A phenylalanine lies among the leucines of a largely helical surface on the target, a DUF5405 domain-containing protein, with arginines and glutamates bordering the hydrophobic stretch. A 63-residue minibinder with three helices was modelled against this site.

Target sequence: MIVIINEDYQVKVDNYANYTLLKAVRDESGAIKIGKDKLIEQKTIGYYSNMRQALTACIHLMLEDKYDVMELTQYLDELERLEAKFRPVLKRFREED

Starting binder sequence: SVSDLAVLLIAYLFMKAIDEEPENASEIYTLDFIREAAKEVEPEITDRQAEQIYNIVMAYINN

Modelled complex:
Amino acid sequence: MIVIINEDYQVKVDNYANYTLLKAVRDESGAIKIGKDKLIEQKTIGYYSNMRQALTACIHLMLEDKYDVMELTQYLDELERLEAKFRPVLKRFREED
Amino acid sequence: SVSDLAVLLIAYLFMKAIDEEPENASEIYTLDFIREAAKEVEPEITDRQAEQIYNIVMAYINN
Repeated sequence: MIVIINEDYQVKVDNYANYTLLKAVRDESGAIKIGKDKLIEQKTIGYYSNMRQALTACIHLMLEDKYDVMELTQYLDELERLEAKFRPVLKRFREED
Repeated sequence: SVSDLAVLLIAYLFMKAIDEEPENASEIYTLDFIREAAKEVEPEITDRQAEQIYNIVMAYINN
């Protein structure tokens, strides 16, 4: 099974809980390279034992891509903002049944 | 438009919630549940992004 994150990142999941984080390879123009098999060229970033570990690695890489130096405060601010909105929404939705 | 990062963080928060209360997760976290909850958190989330979150969460639940 392949879980598509965005045009650059995918997680390949096998039936035995092996999670492989893949990143698309881009050429000098910024275009995604297409391999000889007509599929996008990808490199393996890492192997993880669960989806949460694979996604945590993906989040860190996407932050590095976007902010270049890891604006740690920006990551923490966004996570805190989303968590503060998420928790009361989740509690209400679970109780509405 | 909602960034890819925000979408991924919402999926992460669902997975964290499942870790905290794992009982009946596959029955609770339906596509409809995830779509409606995610849109309430981020109203500009598209149906495609909500399906992406759902697929990530289901992969986590089912291993």

No binding was measured, and every structure and outcome here came from a prediction model. The phenylalanine, target F86, met binder helices 1 and 2, while helix 3 lay toward target I5 and M51. Each mutant was compared with the working design, the best sequence up to that point.

## Mutant 1: L13P

Binder L13, in helix 1, rested against target L82, E83 and F86. L13P was predicted to be unfavorable for binding, and the mutant could not be placed reliably. Proline lacks the amide hydrogen that a helix needs, so it probably disturbed the backbone as well as removing the leucine's packing.

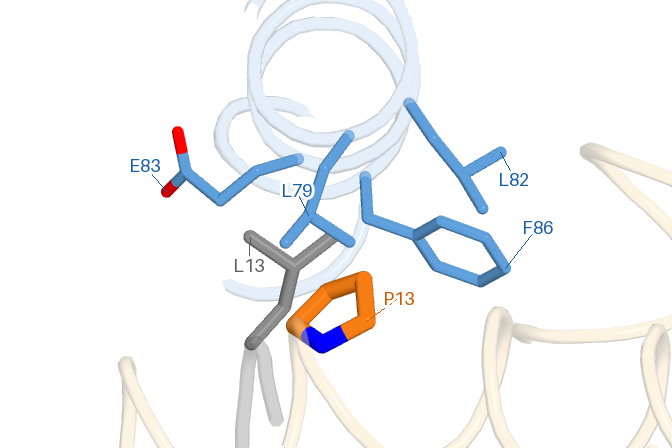
Binder L13P, with the old side chain in gray, the new one in orange, and target L79, L82, E83 and F86 in blue. Dashes in these pictures mark polar contacts in a single prediction; the text counts only contacts that most of the models share.

## Mutant 2: I56F

In helix 3, binder I56 touched target I5 and L55. Were I56F adopted, the target would be held about as tightly, according to the model. The ring additionally reached target V3 and M51, while binder L9 lost target L79. Gains and losses may have cancelled, and the isoleucine stayed.

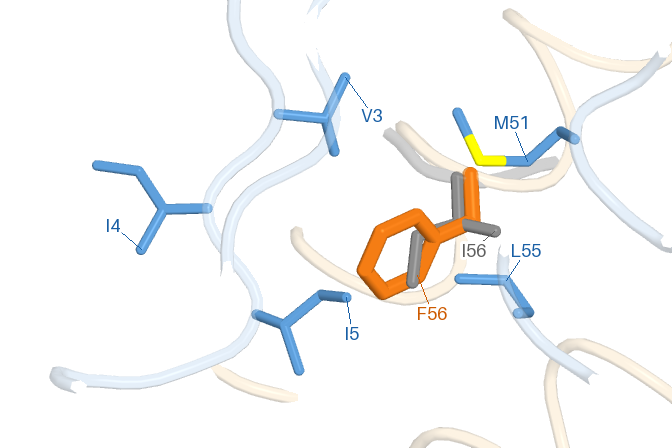
Binder I56F beside target V3, I4, I5, M51 and L55.

## Mutant 3: F33V

Binder F33, in helix 2, lay against target L90, F93 and R94. Under F33V, predicted affinity moved downward. No dependable arrangement emerged, but a short, branched valine presumably could not fill the space of the ring.

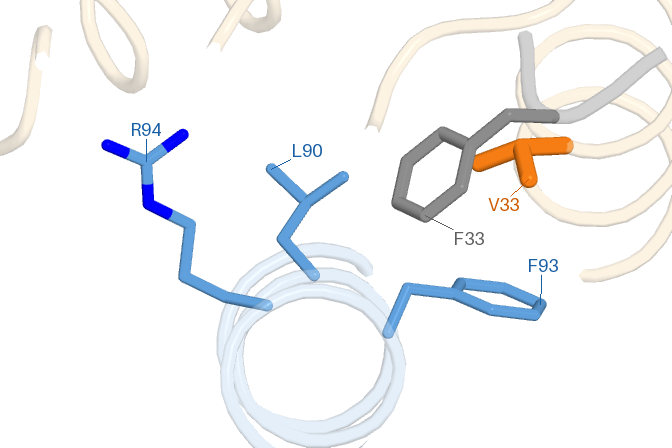
Binder F33V with target L90, F93 and R94.

## Mutant 4: N63R

The binder's C-terminal N63 only grazed target Y19. N63R seemed to leave computed affinity about where it was. The arginine brushed target Y19 and N50, probably too lightly to matter, and was not kept.

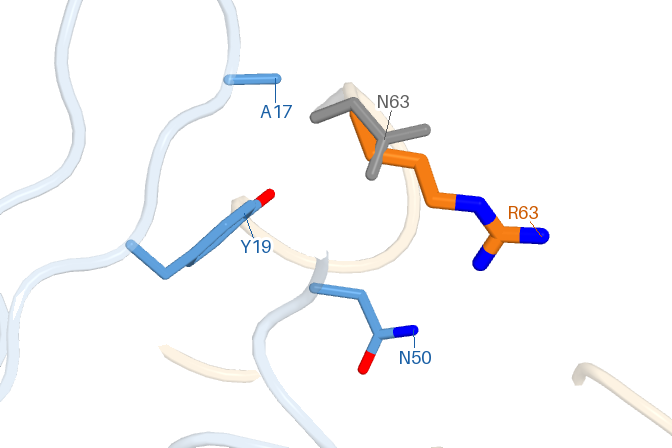
Binder N63R near target A17, Y19 and N50.

## Mutant 5: E20W

Binder E20, late in helix 1, formed a salt bridge with target R87. For predicted binding, E20W was of little consequence. The model was unsure how this mutant sat, so I cannot say whether anything replaced the salt bridge. The glutamate remained.

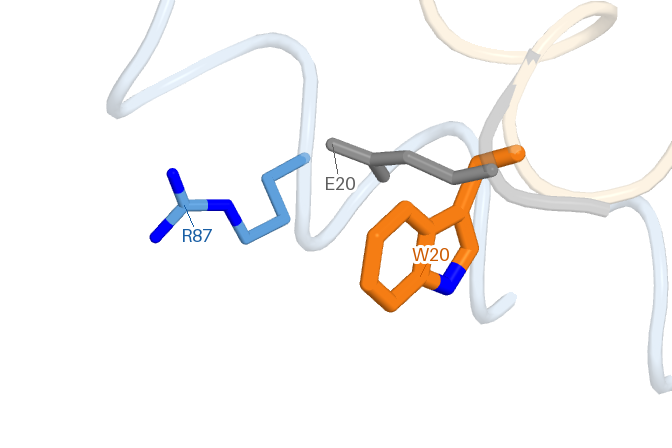
Binder E20W next to target R87.

## Mutant 6: K16D

Binder K16, also in helix 1, paired with target E83. In the prediction, the K16D mutant looked like a far better binder than the working design, and took its place. The aspartate bridged to target R52, already a partner of binder D19, and binder Y12 gained packing and a hydrogen bond with target T56. The likely explanation is that an acid suited the neighborhood of R52, where a lysine would have met some repulsion despite its own salt bridge.

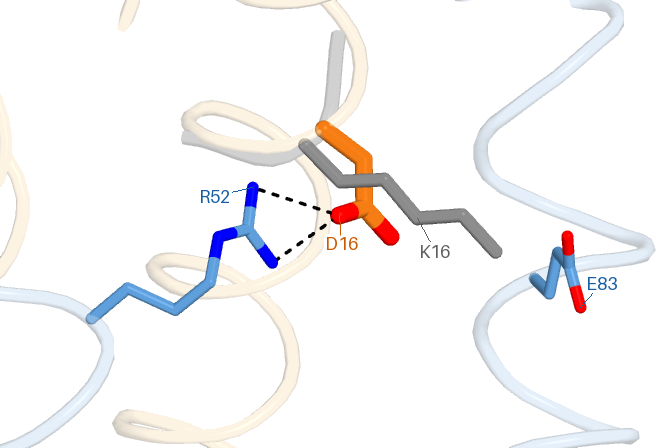
Binder K16D with target R52 and E83.

## Mutant 7: Y60H

Binder Y60, in helix 3, leaned on target M51. Y60H was computed to be favorable for binding and was carried forward. Histidine kept the same partner, and binder Y12 picked up target L55. The smaller ring may have let the binder settle differently, though the local contacts did not explain the gain.

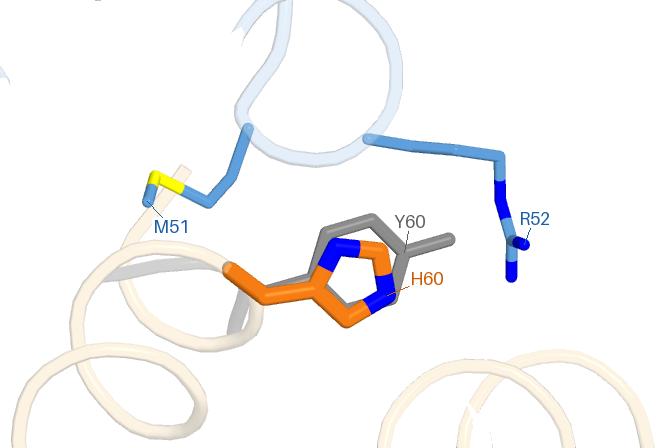
Binder Y60H beside target M51 and R52.

## Mutant 8: D16I and Y29F

Binder D16 held its salt bridge to target R52, while the loop residue Y29 touched target L90 and hydrogen-bonded to R94. With D16I and Y29F adopted, the target would be expected to be held more weakly. Isoleucine met R52 without pairing its charge, and phenylalanine lost the hydrogen bond and scarcely reached L90. Binder Y12 also lost its hydrogen bond to target T56 and some packing, although binder L13 gained target L79. Either missing polar group could have been responsible.

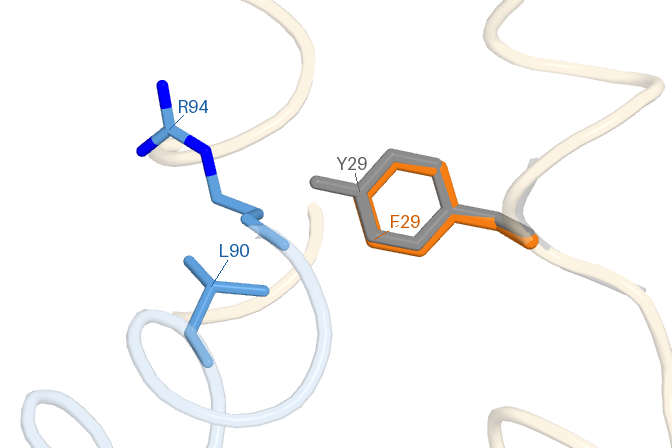
Binder Y29F with target L90 and R94.

## Mutant 9: F14D and V41W

Binder F14, in helix 1, sat against target F86. Binder V41, in helix 2, touched target K85, F86 and V89 and made a backbone hydrogen bond to K85. Under F14D and V41W, modelled affinity fell sharply, and no trustworthy placement was found. Burying a charge beside F86 and crowding it with tryptophan could both be costly, but their effects were not separated.

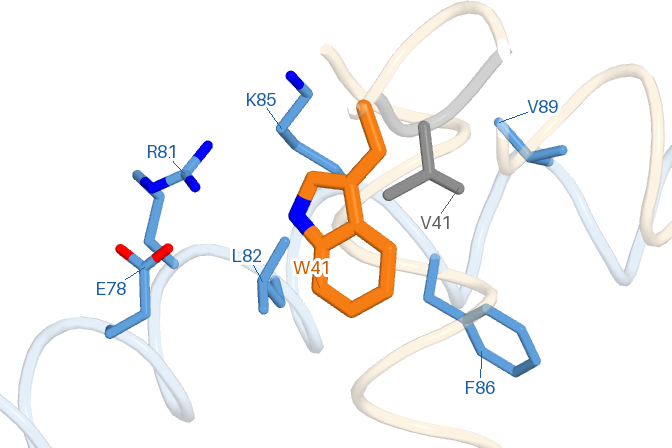
Binder V41W, laid onto the earlier design's pose, with target E78, R81, L82, K85, F86 and V89.

## Mutant 10: L5I and Q52I

Binder L5, early in helix 1, now contacted target I59 and Y75, while binder Q52 in helix 3 skimmed target I4 and I5. Together, L5I and Q52I appeared to leave predicted affinity higher, and both entered the working design. The binder's new I5 nestled against target M62, L63 and Y75, and its I52 against the target's own I5. Binder D4 and L8 gained target M62 and C58, respectively, and binder A59 shifted from target M51 to M1. A closer hydrophobic fit seems likely, though neither substitution can take the credit alone.

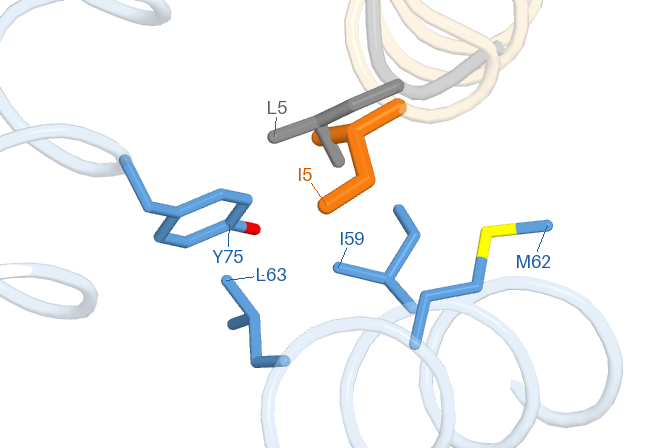
Binder L5I among target I59, M62, L63 and Y75.

## Mutant 11: V41W and A59V

Binder V41 still lay against target K85, F86 and V89, and binder A59, in helix 3, touched target M1. For binding as modelled, V41W with A59V was harmful. Tryptophan kept only F86 and gave up the backbone hydrogen bond to K85. The new valine spread onto target V3, V13, Y19 and M51, and contacts shifted elsewhere, with binder I10 losing target L82. Extra bulk at either position may have unseated the binder.

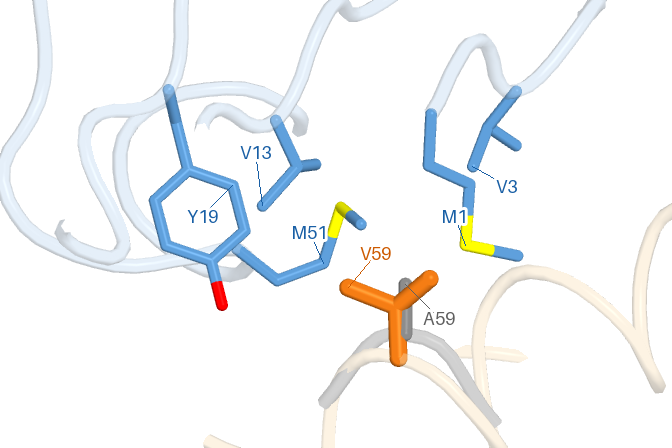
Binder A59V with target M1, V3, V13, Y19 and M51.

## Mutant 12: F33L and H60L

At this stage binder F33 covered target L90 and F93, and binder H60 made only glancing contact with target M51. The mutant carrying F33L and H60L looked like a worse binder than the working design in the model. L33 retained just F93, and L60 had no consistent partner. Binder E42 also lost its salt bridge to target K85 and approached the like charge of target E78. Together with F33V, this suggested that position 33 needed its ring, although H60L may have contributed.

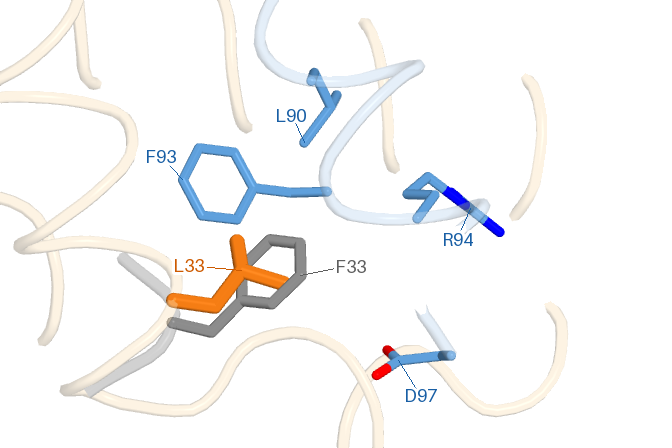
Binder F33L near target L90, F93, R94 and D97.

## Mutant 13: A59F

The methyl group of binder A59 touched only target M1. A59F was unfavorable for predicted binding. The ring added target V3, V13, Y19 and M51, but binder I56 lost M51 and binder N63 lost target A17. I suspect that it displaced helix 3, so that touching more of the target meant fitting it less well. The earlier mutant containing A59V was consistent with that reading.

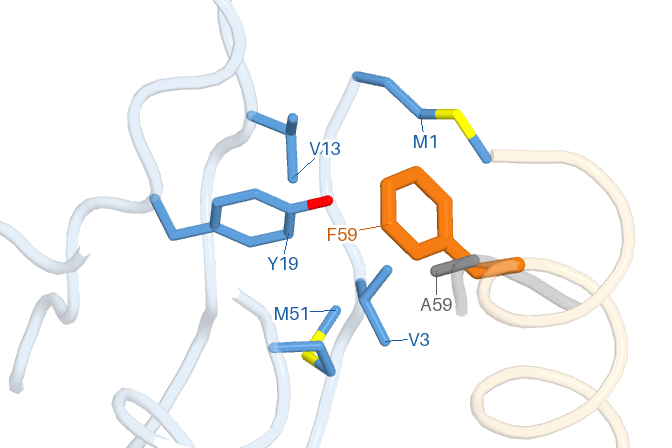
Binder A59F beside target M1, V3, V13, Y19 and M51.

## Mutant 14: I5Y

Binder I5 was tucked against target M62, L63 and Y75. Had I5Y been adopted, the predicted hold on the target would have been weaker. Tyrosine kept the same partners, while binder L8 lost target C58 and binder A59 regained target M51. These small changes explained little, though the larger ring may have nudged helix 1 outward.

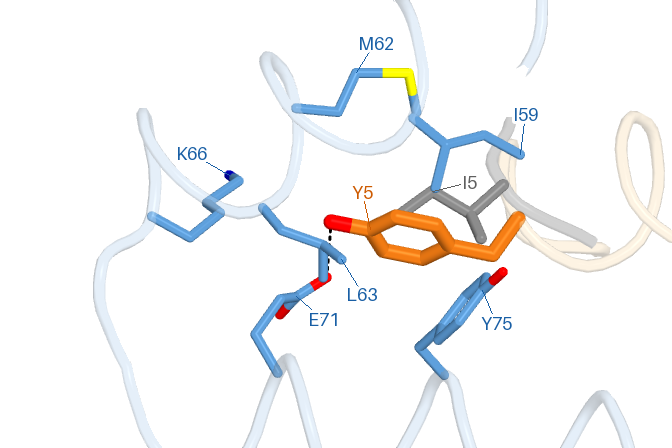
Binder I5Y with target I59, M62, L63, K66, E71 and Y75.

## Mutant 15: Y12L and A37V

Binder Y12, in helix 1, lay along target R52 and L55, hydrogen-bonding to target T56 and the R52 backbone. Binder A37, in helix 2, touched target F93. Under Y12L and A37V, computed affinity moved upward, and both were kept. Leucine preserved the packing without the hydrogen bonds, and valine reached target F86 as well as F93. Binder Y29 lost target L90, and binder E42 its bridge to target K85. Better filling between the phenylalanines may have outweighed these losses, but neither substitution was tried alone.

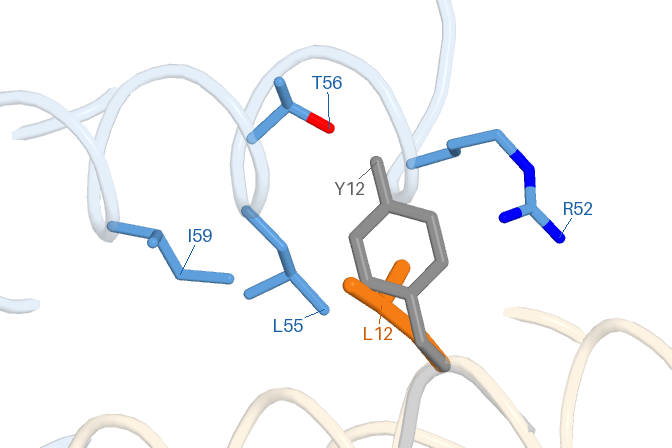
Binder Y12L beside target R52, L55, T56 and I59.

## Mutant 16: L13K and D16E

Binder L13 rested on target L82, E83 and F86, and binder D16 paired with target R52. It seemed that L13K with D16E left predicted affinity roughly unchanged. Lysine gave up L82 but kept F86 and formed a salt bridge with E83, whereas glutamate hardly reached target R52 or R87. One salt bridge may have compensated for the other. Neither substitution was retained.

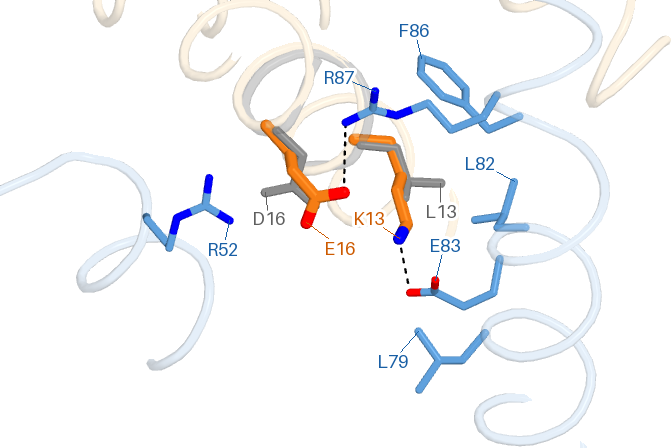
Binder L13K and D16E with target R52, L79, L82, E83, F86 and R87.

## The resulting design

The best design was mutant 15, which carried L5I, Y12L, K16D, A37V, Q52I and Y60H. It was predicted to bind far better than the start, and its interface was modelled with confidence.

Final binder sequence: SVSDIAVLLIALLFMDAIDEEPENASEIYTLDFIREVAKEVEPEITDRQAEIIYNIVMAHINN

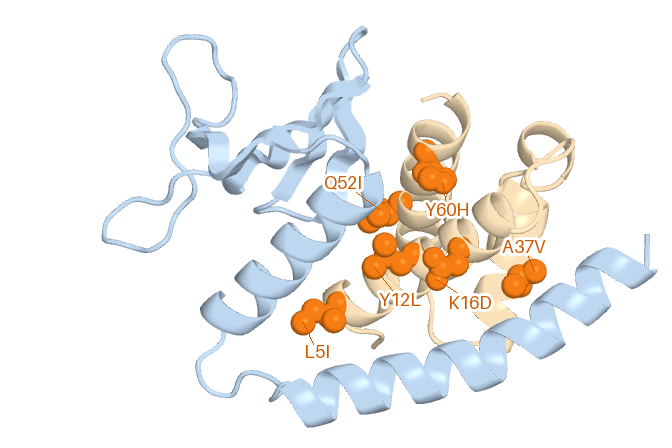
The whole final complex, with the target in pale blue, the binder in pale orange and the side chains that differ from the start as orange spheres.

## What this target wants

The predictions favored an unbroken helix 1 with a hydrophobic face. Aliphatic side chains at binder positions 5, 8, 9 and 12 covered the target around L55, I59, M62 and Y75, while binder L13 and F14 met target F86. On helix 2, they favored phenylalanine at 33 and compact valines at 37 and 41, against target F86, V89, L90 and F93. Helix 3 did best with isoleucine at 52, alanine at 59 and histidine at 60, and accepted isoleucine or phenylalanine at 56. The preferences at 12, 14, 37, 41 and 52 rested on paired substitutions only.

The clearest polar preference was for aspartate at binder position 16, joining D19 opposite target R52. Other binder acids faced target R81, R87, R92 and R94, though their worth was largely untested. The predictions argued against proline in helix 1, lysine at 16, a smaller residue at 33 and aromatic bulk at 5 or 59, and, less cleanly, against aspartate at 14 or tryptophan at 41.